# Designing a minibinder against a putative CoA-binding protein

The target was a putative CoA-binding protein from Leptospirillum.

Target sequence: MLTPSSPFYLPDEVILDLLDSSRTIAVVGISDKLGRPSLTVASYLKDHGYDVWPVNPLLKEVGHVACYPDLFSLPGVPDMVVVFRKSADIPDVIDEAARAKVTRVWVQEGIKSPEGWAKAKSSGLSIAMDVCIMKEYMRLKSSGSNVCNLINKGN

Starting binder: MKLSKEELLEKIREYVKELRKEGISVEERNKKLKEFIDKLVEENPGASLLGYFLYGNLDVEKVLKEEGFFEN

Co-folded model of the target and the binder:
């Protein structure tokens, strides 16, 4: 969970918009090793209604799902890219996403790149950083009280 | 024969316990467990009820952590 003191802070309504406006998600830097967060997050997103496209140039498949070498090889432009890459790689990943016409990027928990953040903003991309998309989905959409409020309020 | 989610998780737990006894690396355990899960899915259509990326399923991950799968 991001706090207001974080340089990457986003209010809940911005996080919800990222989750609700996306249907197809590319997971860049996905691993095929058991116990890796990238697999857990990809599986969670698929189980919760997203179409997930694994991206890693070193893999042909992940759990019997085709894996693509880059964003340009995908069957289309994803609504969002979720990134599991080293902090040093993030500015290049943002450039690649922008060239691929992706408008939403989610850089995962523990990955901090002020340069990447600034680059995304200057390129007109929506960006989340240093926060786990699975944990935010659980907090905002899967909580019993929150689910009840979202369903019953007619927003 | 159709395995329930609970039966599938128990088969995985029992195999992980066997792997822990073998004195092999975490990398070798990972490879062997992936092969076991692939075979389970092929032989048991109910196994696919755990999700699309079976390897990253939260209930499977819980079993692996409880059995010390990632420990030396």
């Amino acid at each position: 969970m991001l706090t207001p003191s974080s340089p990457f802070y986003l209010p809940d309504e911005v996080i919800l918009d990222l989750l609700d406006s996306s249907r197809t998600i590319a997971v860049v830097g996905i691993s095929d090793k058991l116990g890796r967060p990238s697999l857990t997050v990809a599986s969670y997103l698929k189980d919760h209604g997203y179409d997930v496209w694994p991206v890693n140039p070193l893999l042909k498949e992940v759990g019997h799902v085709a894996c693509y070498p880059d964003l340009f090889s995908l069957p289309g432009v994803p609504d969002m890219v979720v990134v599991f890459r080293k902090s040093a790689d993030i500015p290049d990943v943002i450039d690649e996403a922008a060239r691929a016409k992706v408008t939403r990027v989610w850089v995962q928990e523990g990955i901090k790149s002020p340069e990447g953040w600034a680059k995304a903003k200057s390129s007109g991309l929506s960006i989340a950083m240093d926060v786990c998309i699975m944990k935010e989905y659980m907090r905002l959409k899967s909580s019993g009280s929150n689910v009840c409020n979202l369903i019953n309020k007619g927003n | 024969m159709k395995l329930s989610k609970e039966e599938l998780l128990e088969k995985i737990r029992e195999y992980v316990k066997e792997l822990r006894k073998e004195g092999i690396s975490v990398e070798e355990r990972n490879k062997k467990l992936k092969e076991f899960i692939d075979k389970l899915v092929e032989e048991n259509p109910g196994a696919s009820l755990l999700g699309y990326f079976l390897y990253g399923n939260l209930d499977v991950e819980k079993v692996l952590k409880e059995e010390g799968f990632f420990e030396n």

Every structure and every verdict on binding here came from prediction, with nothing measured.

## The binder's central loop and helix 2

The first variant carried Y55->F in the binder's central loop, and its predicted binding was weaker. The swap removed a hydroxyl and kept the aromatic ring. Neither binder could be placed reliably on the target, so no contact explained the difference. The starting binder remained the working design.

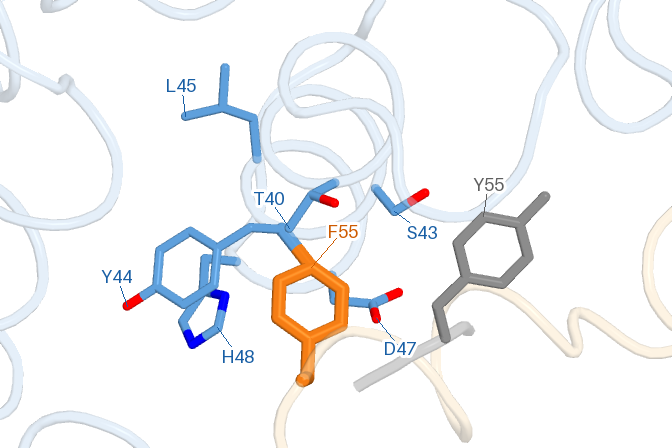
Y55->F near target S43, Y44 and D47, with the old binder laid onto the new pose (old side chain gray, new one orange, target residues blue). The close-ups each come from a single predicted structure, whose polar contacts are dashed; some don't hold up in repeat predictions, and the text doesn't count them.

D38->P, in helix 2, was predicted to be deleterious. Proline lacks the backbone NH that a helix uses for hydrogen bonding and may have disturbed the fold, but the binding mode was uncertain both before and after the swap.

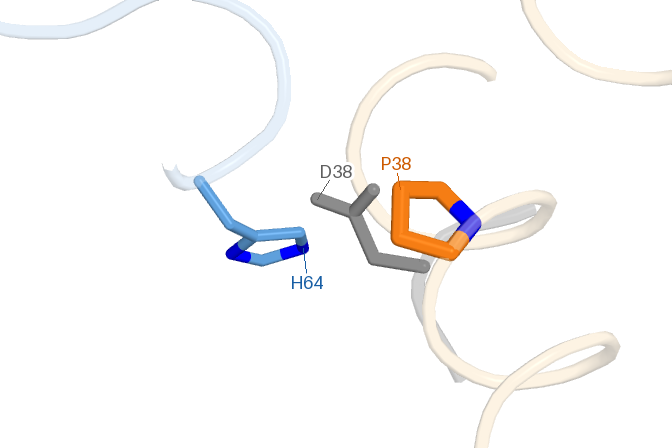
D38->P near target H64, with the old binder laid onto the new pose.

Pairing N30->D in helix 2 with Y52->F in the loop gave a variant expected to be a stronger binder. It now took up a well-defined position on the target. Binder D30 lay against target L34 and hydrogen-bonded to its backbone, while binder F52 rested on target K46 and V65. A carboxylate is a good partner for a backbone NH, and a phenyl ring suits valine and the hydrocarbon stem of lysine, so either swap could have helped. Both entered the working design.

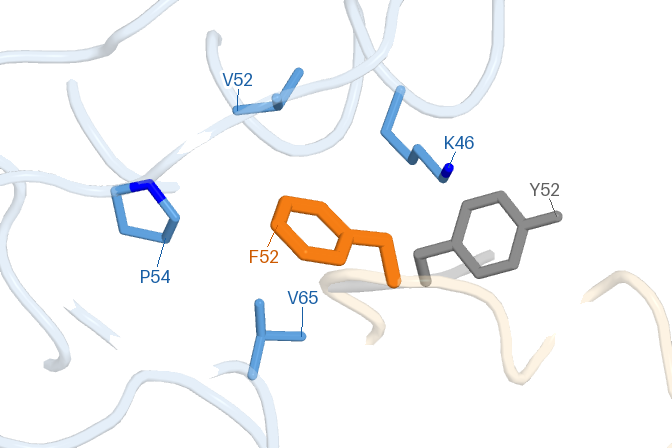
Y52->F beside target K46, V52, P54 and V65.

## Around target K46 and L34

With F52->L in the loop and L64->F in helix 4, predicted binding was much weaker. In the working design, F52 had touched target K46 and V65, and L64 had touched target L34. The variant had no dependable placement. A larger side chain at binder position 64 may have crowded that leucine pairing, but the effects of the swaps could not be separated.

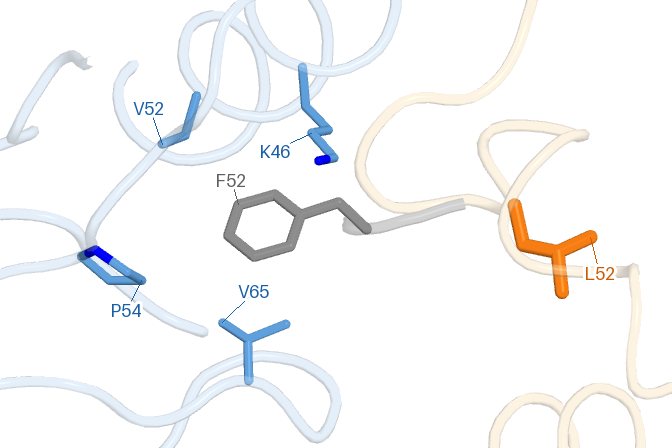
F52->L near target K46 and V65, with the variant laid onto the earlier pose.

F52->T alone was predicted to be roughly neutral. Threonine kept the contact with target K46, lost the one with V65 and formed a hydrogen bond to target D47. The polar gain may have offset the nonpolar loss, suggesting that a ring was not essential here. The working design kept F52.

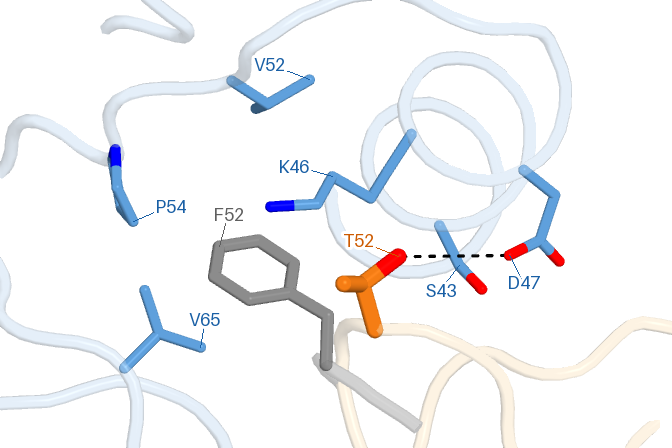
F52->T with target K46, D47 and V65.

The helix 2 swap L33->M made the design more likely to bind, by the model, and was carried forward. Both side chains packed against target L34, so the contacts did not explain the gain. The longer, more flexible methionine may simply have fitted that leucine more closely.

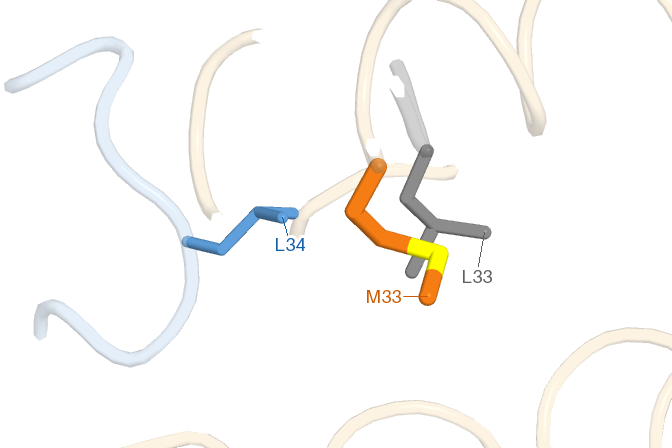
L33->M next to target L34.

L64->N, in helix 4, was predicted to be strongly deleterious. The binder's leucine had met target L34, and with asparagine the model no longer settled on a binding mode. A polar amide was probably a poor partner for that hydrophobic side chain. Together with the earlier variant containing L64->F, this hinted that both size and hydrophobicity mattered here.

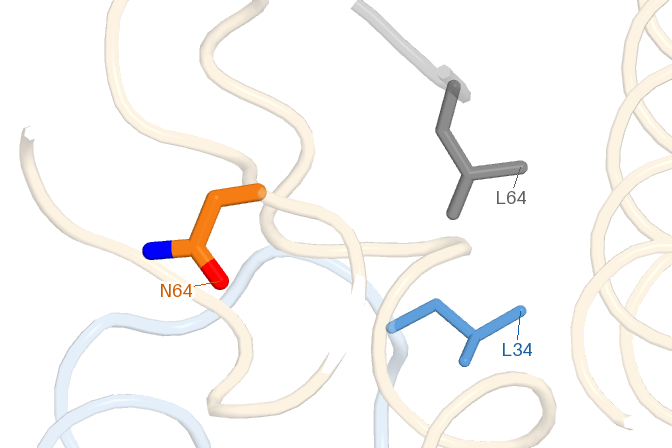
L64->N near target L34, with the variant laid onto the earlier pose.

## The loop along target S43

Predicted binding was about unchanged by the loop swap F53->Y. Phenylalanine had nestled among target A42, S43, V52, P54, V62 and V65. Tyrosine lay against target K46 and D47 instead, while the backbone hydrogen bond to S43 persisted. The hydroxyl may have steered the ring toward more polar surroundings, and the even outcome suggested that the original packing was replaceable. The swap was not kept.

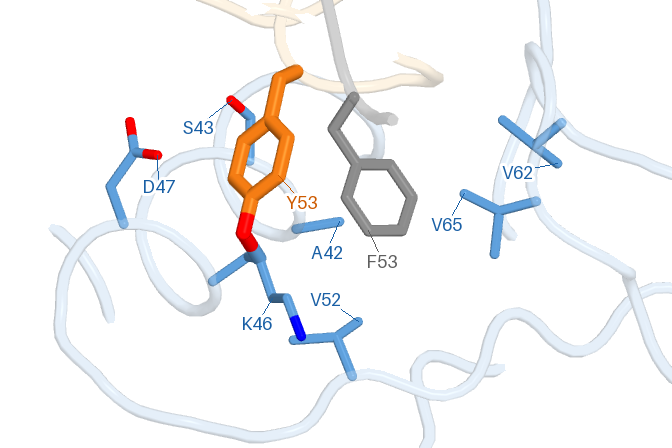
F53->Y among target A42, S43, K46, D47, V62 and V65.

Y55->F was tried again, now in the updated working design, and was expected to give a weaker binder. Tyrosine had reached target L34, L39 and G63, whereas phenylalanine reached only L34. No hydrogen bond was seen for the hydroxyl at this stage, but it may have helped the side chain span the patch.

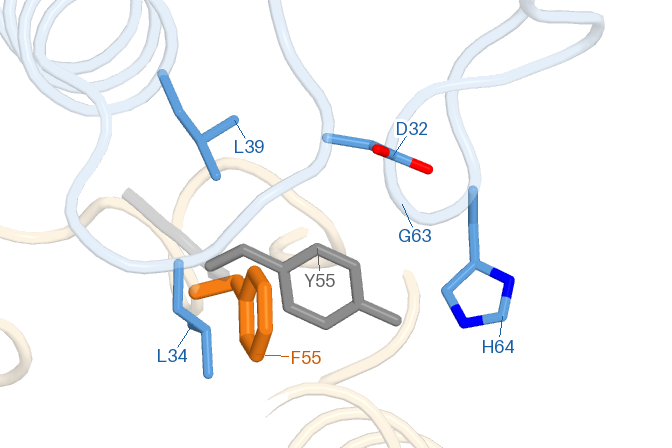
Y55->F with target L34, L39, G63 and H64.

Further along the loop, N57->I left the design far less likely to bind, by the model. Asparagine had only grazed target S43, yet the variant could not be positioned with confidence. So light a contact did not account for the loss. One possibility is that the loop needed a backbone shape that is easy for asparagine and hard for beta-branched isoleucine.

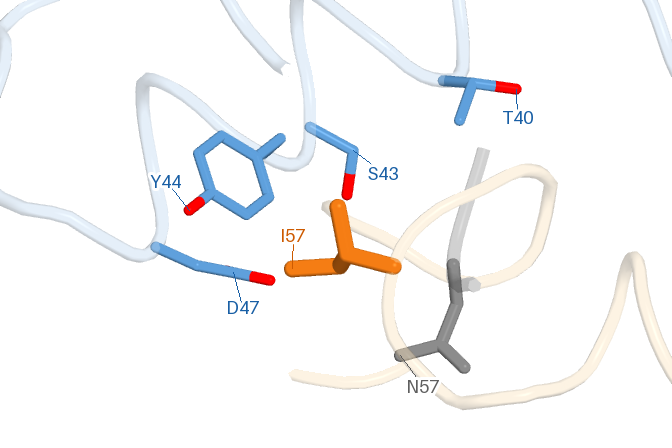
N57->I near target T40, S43, Y44 and D47, with the variant laid onto the earlier pose.

The loop swaps F52->Y and G56->A together made predicted binding much weaker. In the working design, F52 by now touched only target V65, and G56 skimmed target L39, T40 and S43. No reliable complex emerged for the variant. The restored hydroxyl, the added methyl group or both could have been responsible.

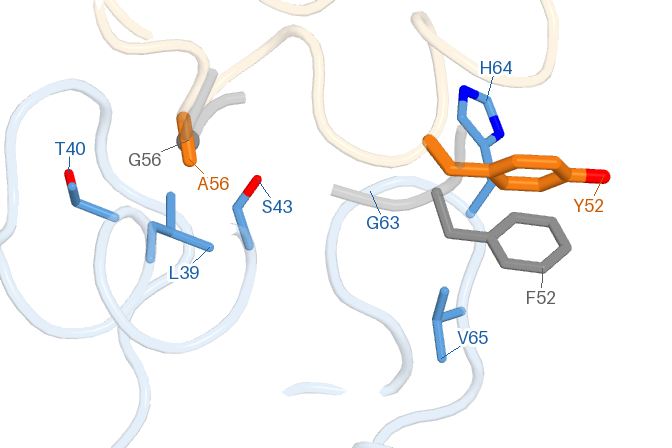
F52->Y and G56->A with target L39, T40, S43 and V65.

## Helix 2 and the loop, from target L34 to H64

A variant combining D38->S in helix 2 with F53->Y in the loop was expected to be a far weaker binder. Binder D38 had leaned on target H64 and hydrogen-bonded to it, and binder F53 had occupied the patch around target A42, V62 and V65. The variant's placement was uncertain. Because F53->Y alone had been neutral, the loss pointed to D38->S or to the combination.

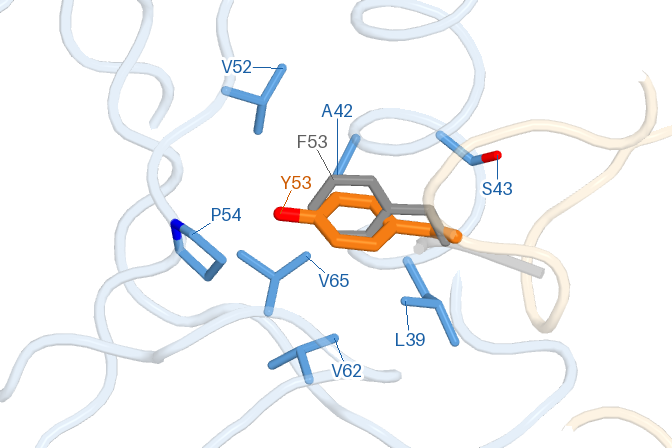
F53->Y with target A42, S43, V52, P54, V62 and V65.

Predicted binding was much weaker after D30->F in helix 2. Aspartate had sat against target K33 and L34 and hydrogen-bonded to the L34 backbone. A phenyl ring cannot make that bond and needs more room, either of which might explain why the model found no convincing arrangement.

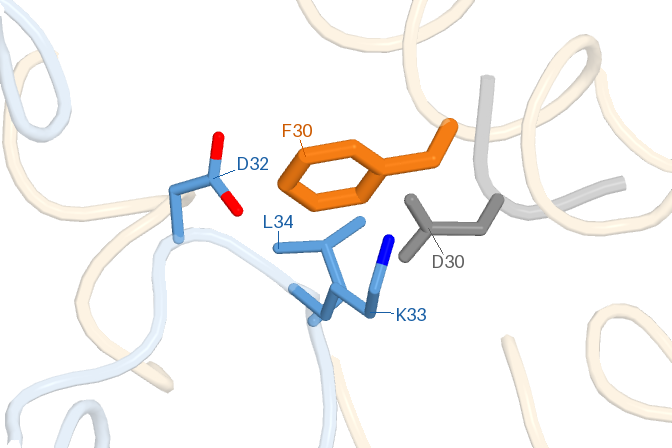
D30->F beside target D32, K33 and L34.

G56->L, in the loop, was predicted to be highly deleterious. Glycine had just brushed target L39, T40 and S43, and leucine left the binder without a clear docking position. There may have been no space for a side chain, or the loop may have relied on glycine's backbone freedom. Both readings also fitted the earlier variant containing G56->A.

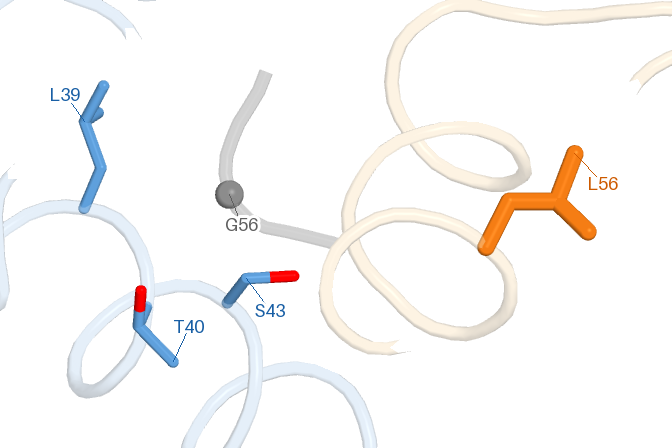
G56->L near target L39, T40 and S43, with the variant laid onto the earlier pose.

On its own, D38->S gave weaker predicted binding. The shorter, uncharged serine lost aspartate's hydrogen bond to target H64 and scarcely reached that residue, which probably accounted for the cost. The drop was smaller than when F53->Y came with it, so a swap that was neutral alone had apparently done harm in combination.

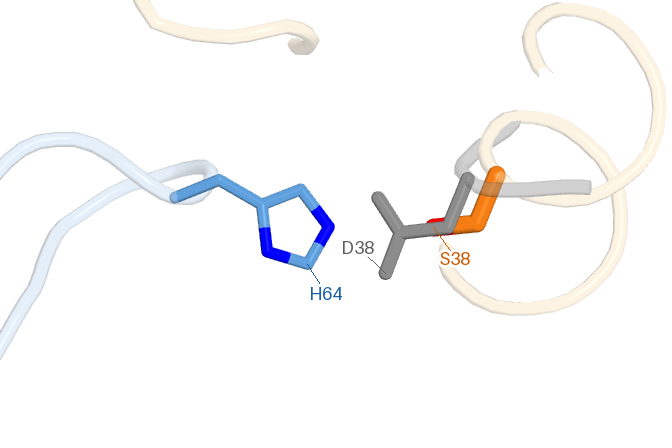
D38->S next to target H64.

## Helix 4 and its flanking loops

L58->Y in helix 4 and F70->V in the C-terminal loop produced a variant far less likely to bind, by the model. Binder L58 had fitted against target T40, Y44 and M134, and binder F70 had covered target L34 and G35. The new complex was too uncertain to interpret. Tyrosine may have been too large for its site, or valine too small for the other, but neither swap was tested alone.

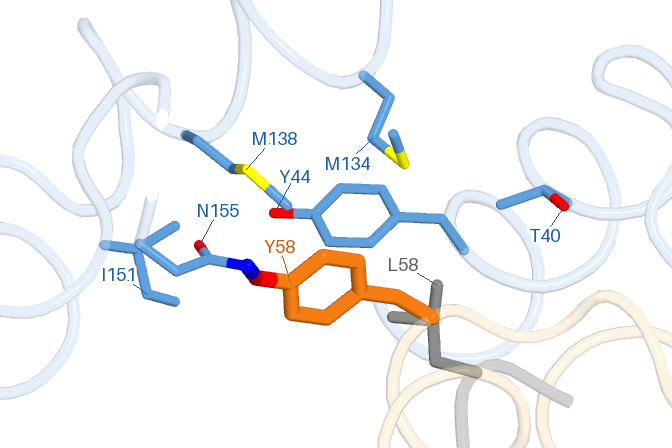
L58->Y with target T40, Y44, M134 and M138.

The pair F52->Y and L58->D was expected to make a much weaker binder. The swaps altered the loop's contact with target V65 and helix 4's contact with target T40, Y44 and M134, and no trustworthy placement remained. Putting a charge against that largely nonpolar patch was a plausible cause, although binder Y52 could also have contributed.

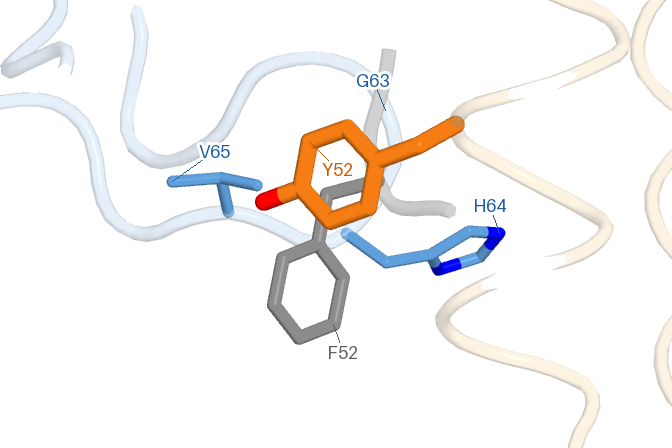
F52->Y near target G63, H64 and V65, with the variant laid onto the earlier pose.

With F53->P in the central loop, predicted binding was much stronger. Phenylalanine had contacted target A42, S43, V52, P54, V62 and V65, with a backbone hydrogen bond to S43. Proline instead lay against target K46, H64 and V65, and its backbone hydrogen-bonded to the backbone of H64. The neighbouring binder residue, L54, gained contacts with target A42, S43 and K46.

In exchange, binder K34 lost its salt bridge to target D32, and binder F52 left target V65. Proline's rigid ring may have held the loop in a shape that paired the backbones and let L54 take over part of phenylalanine's site. This variant became the working design.

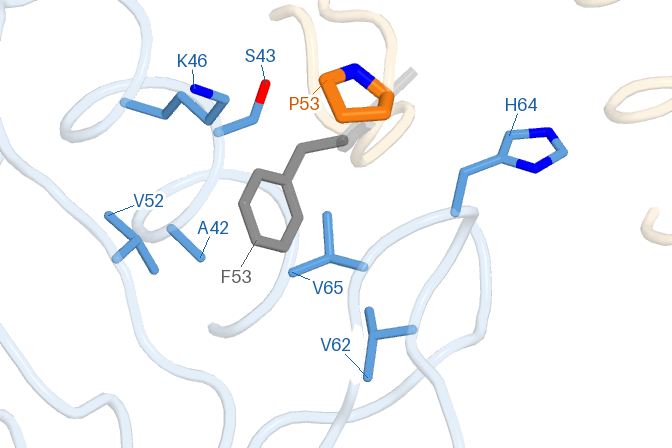
F53->P among target A42, S43, K46, H64 and V65.

## The interface as a whole

The best design carried N30->D, L33->M, Y52->F and F53->P. It was expected to be a far stronger binder than the starting one, and its interface was modelled with confidence.

Final binder: MKLSKEELLEKIREYVKELRKEGISVEERDKKMKEFIDKLVEENPGASLLGFPLYGNLDVEKVLKEEGFFEN

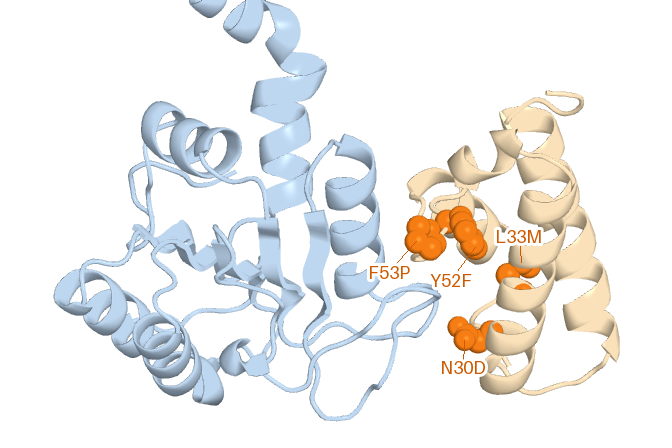
The final complex, with the target pale blue, the binder pale orange and the side chains that differ from the start as orange spheres.

The predictions favored a binder that surrounded target L34 with nonpolar surface, supplied by M33, Y55, L64, F69, F70 and the stem of K34. Methionine was preferred to leucine at binder position 33, and tyrosine to phenylalanine at 55. Hydrogen bonds edged this cluster, running from binder D30, K34 and E61 to the target backbone at L34, D32 and G35, respectively.

At target H64, the predictions favored aspartate at binder position 38 and proline at 53, both hydrogen-bonded to that residue, as was Y55 in the final model. Binder position 52 accepted phenylalanine or threonine when they were compared. Leucines covered the target's helical surface, with binder L54 on A42, S43 and K46, and binder L58 on T40, Y44 and M134.

The predictions argued against a bulky ring at binder position 30, serine or proline at 38, and a polar side chain at 64. Replacements at 58 and 70 were also disfavored, though only in paired swaps. Finally, they favored keeping binder G56 and N57, where contact with the target was faint but larger or branched hydrophobic residues made predicted binding much weaker.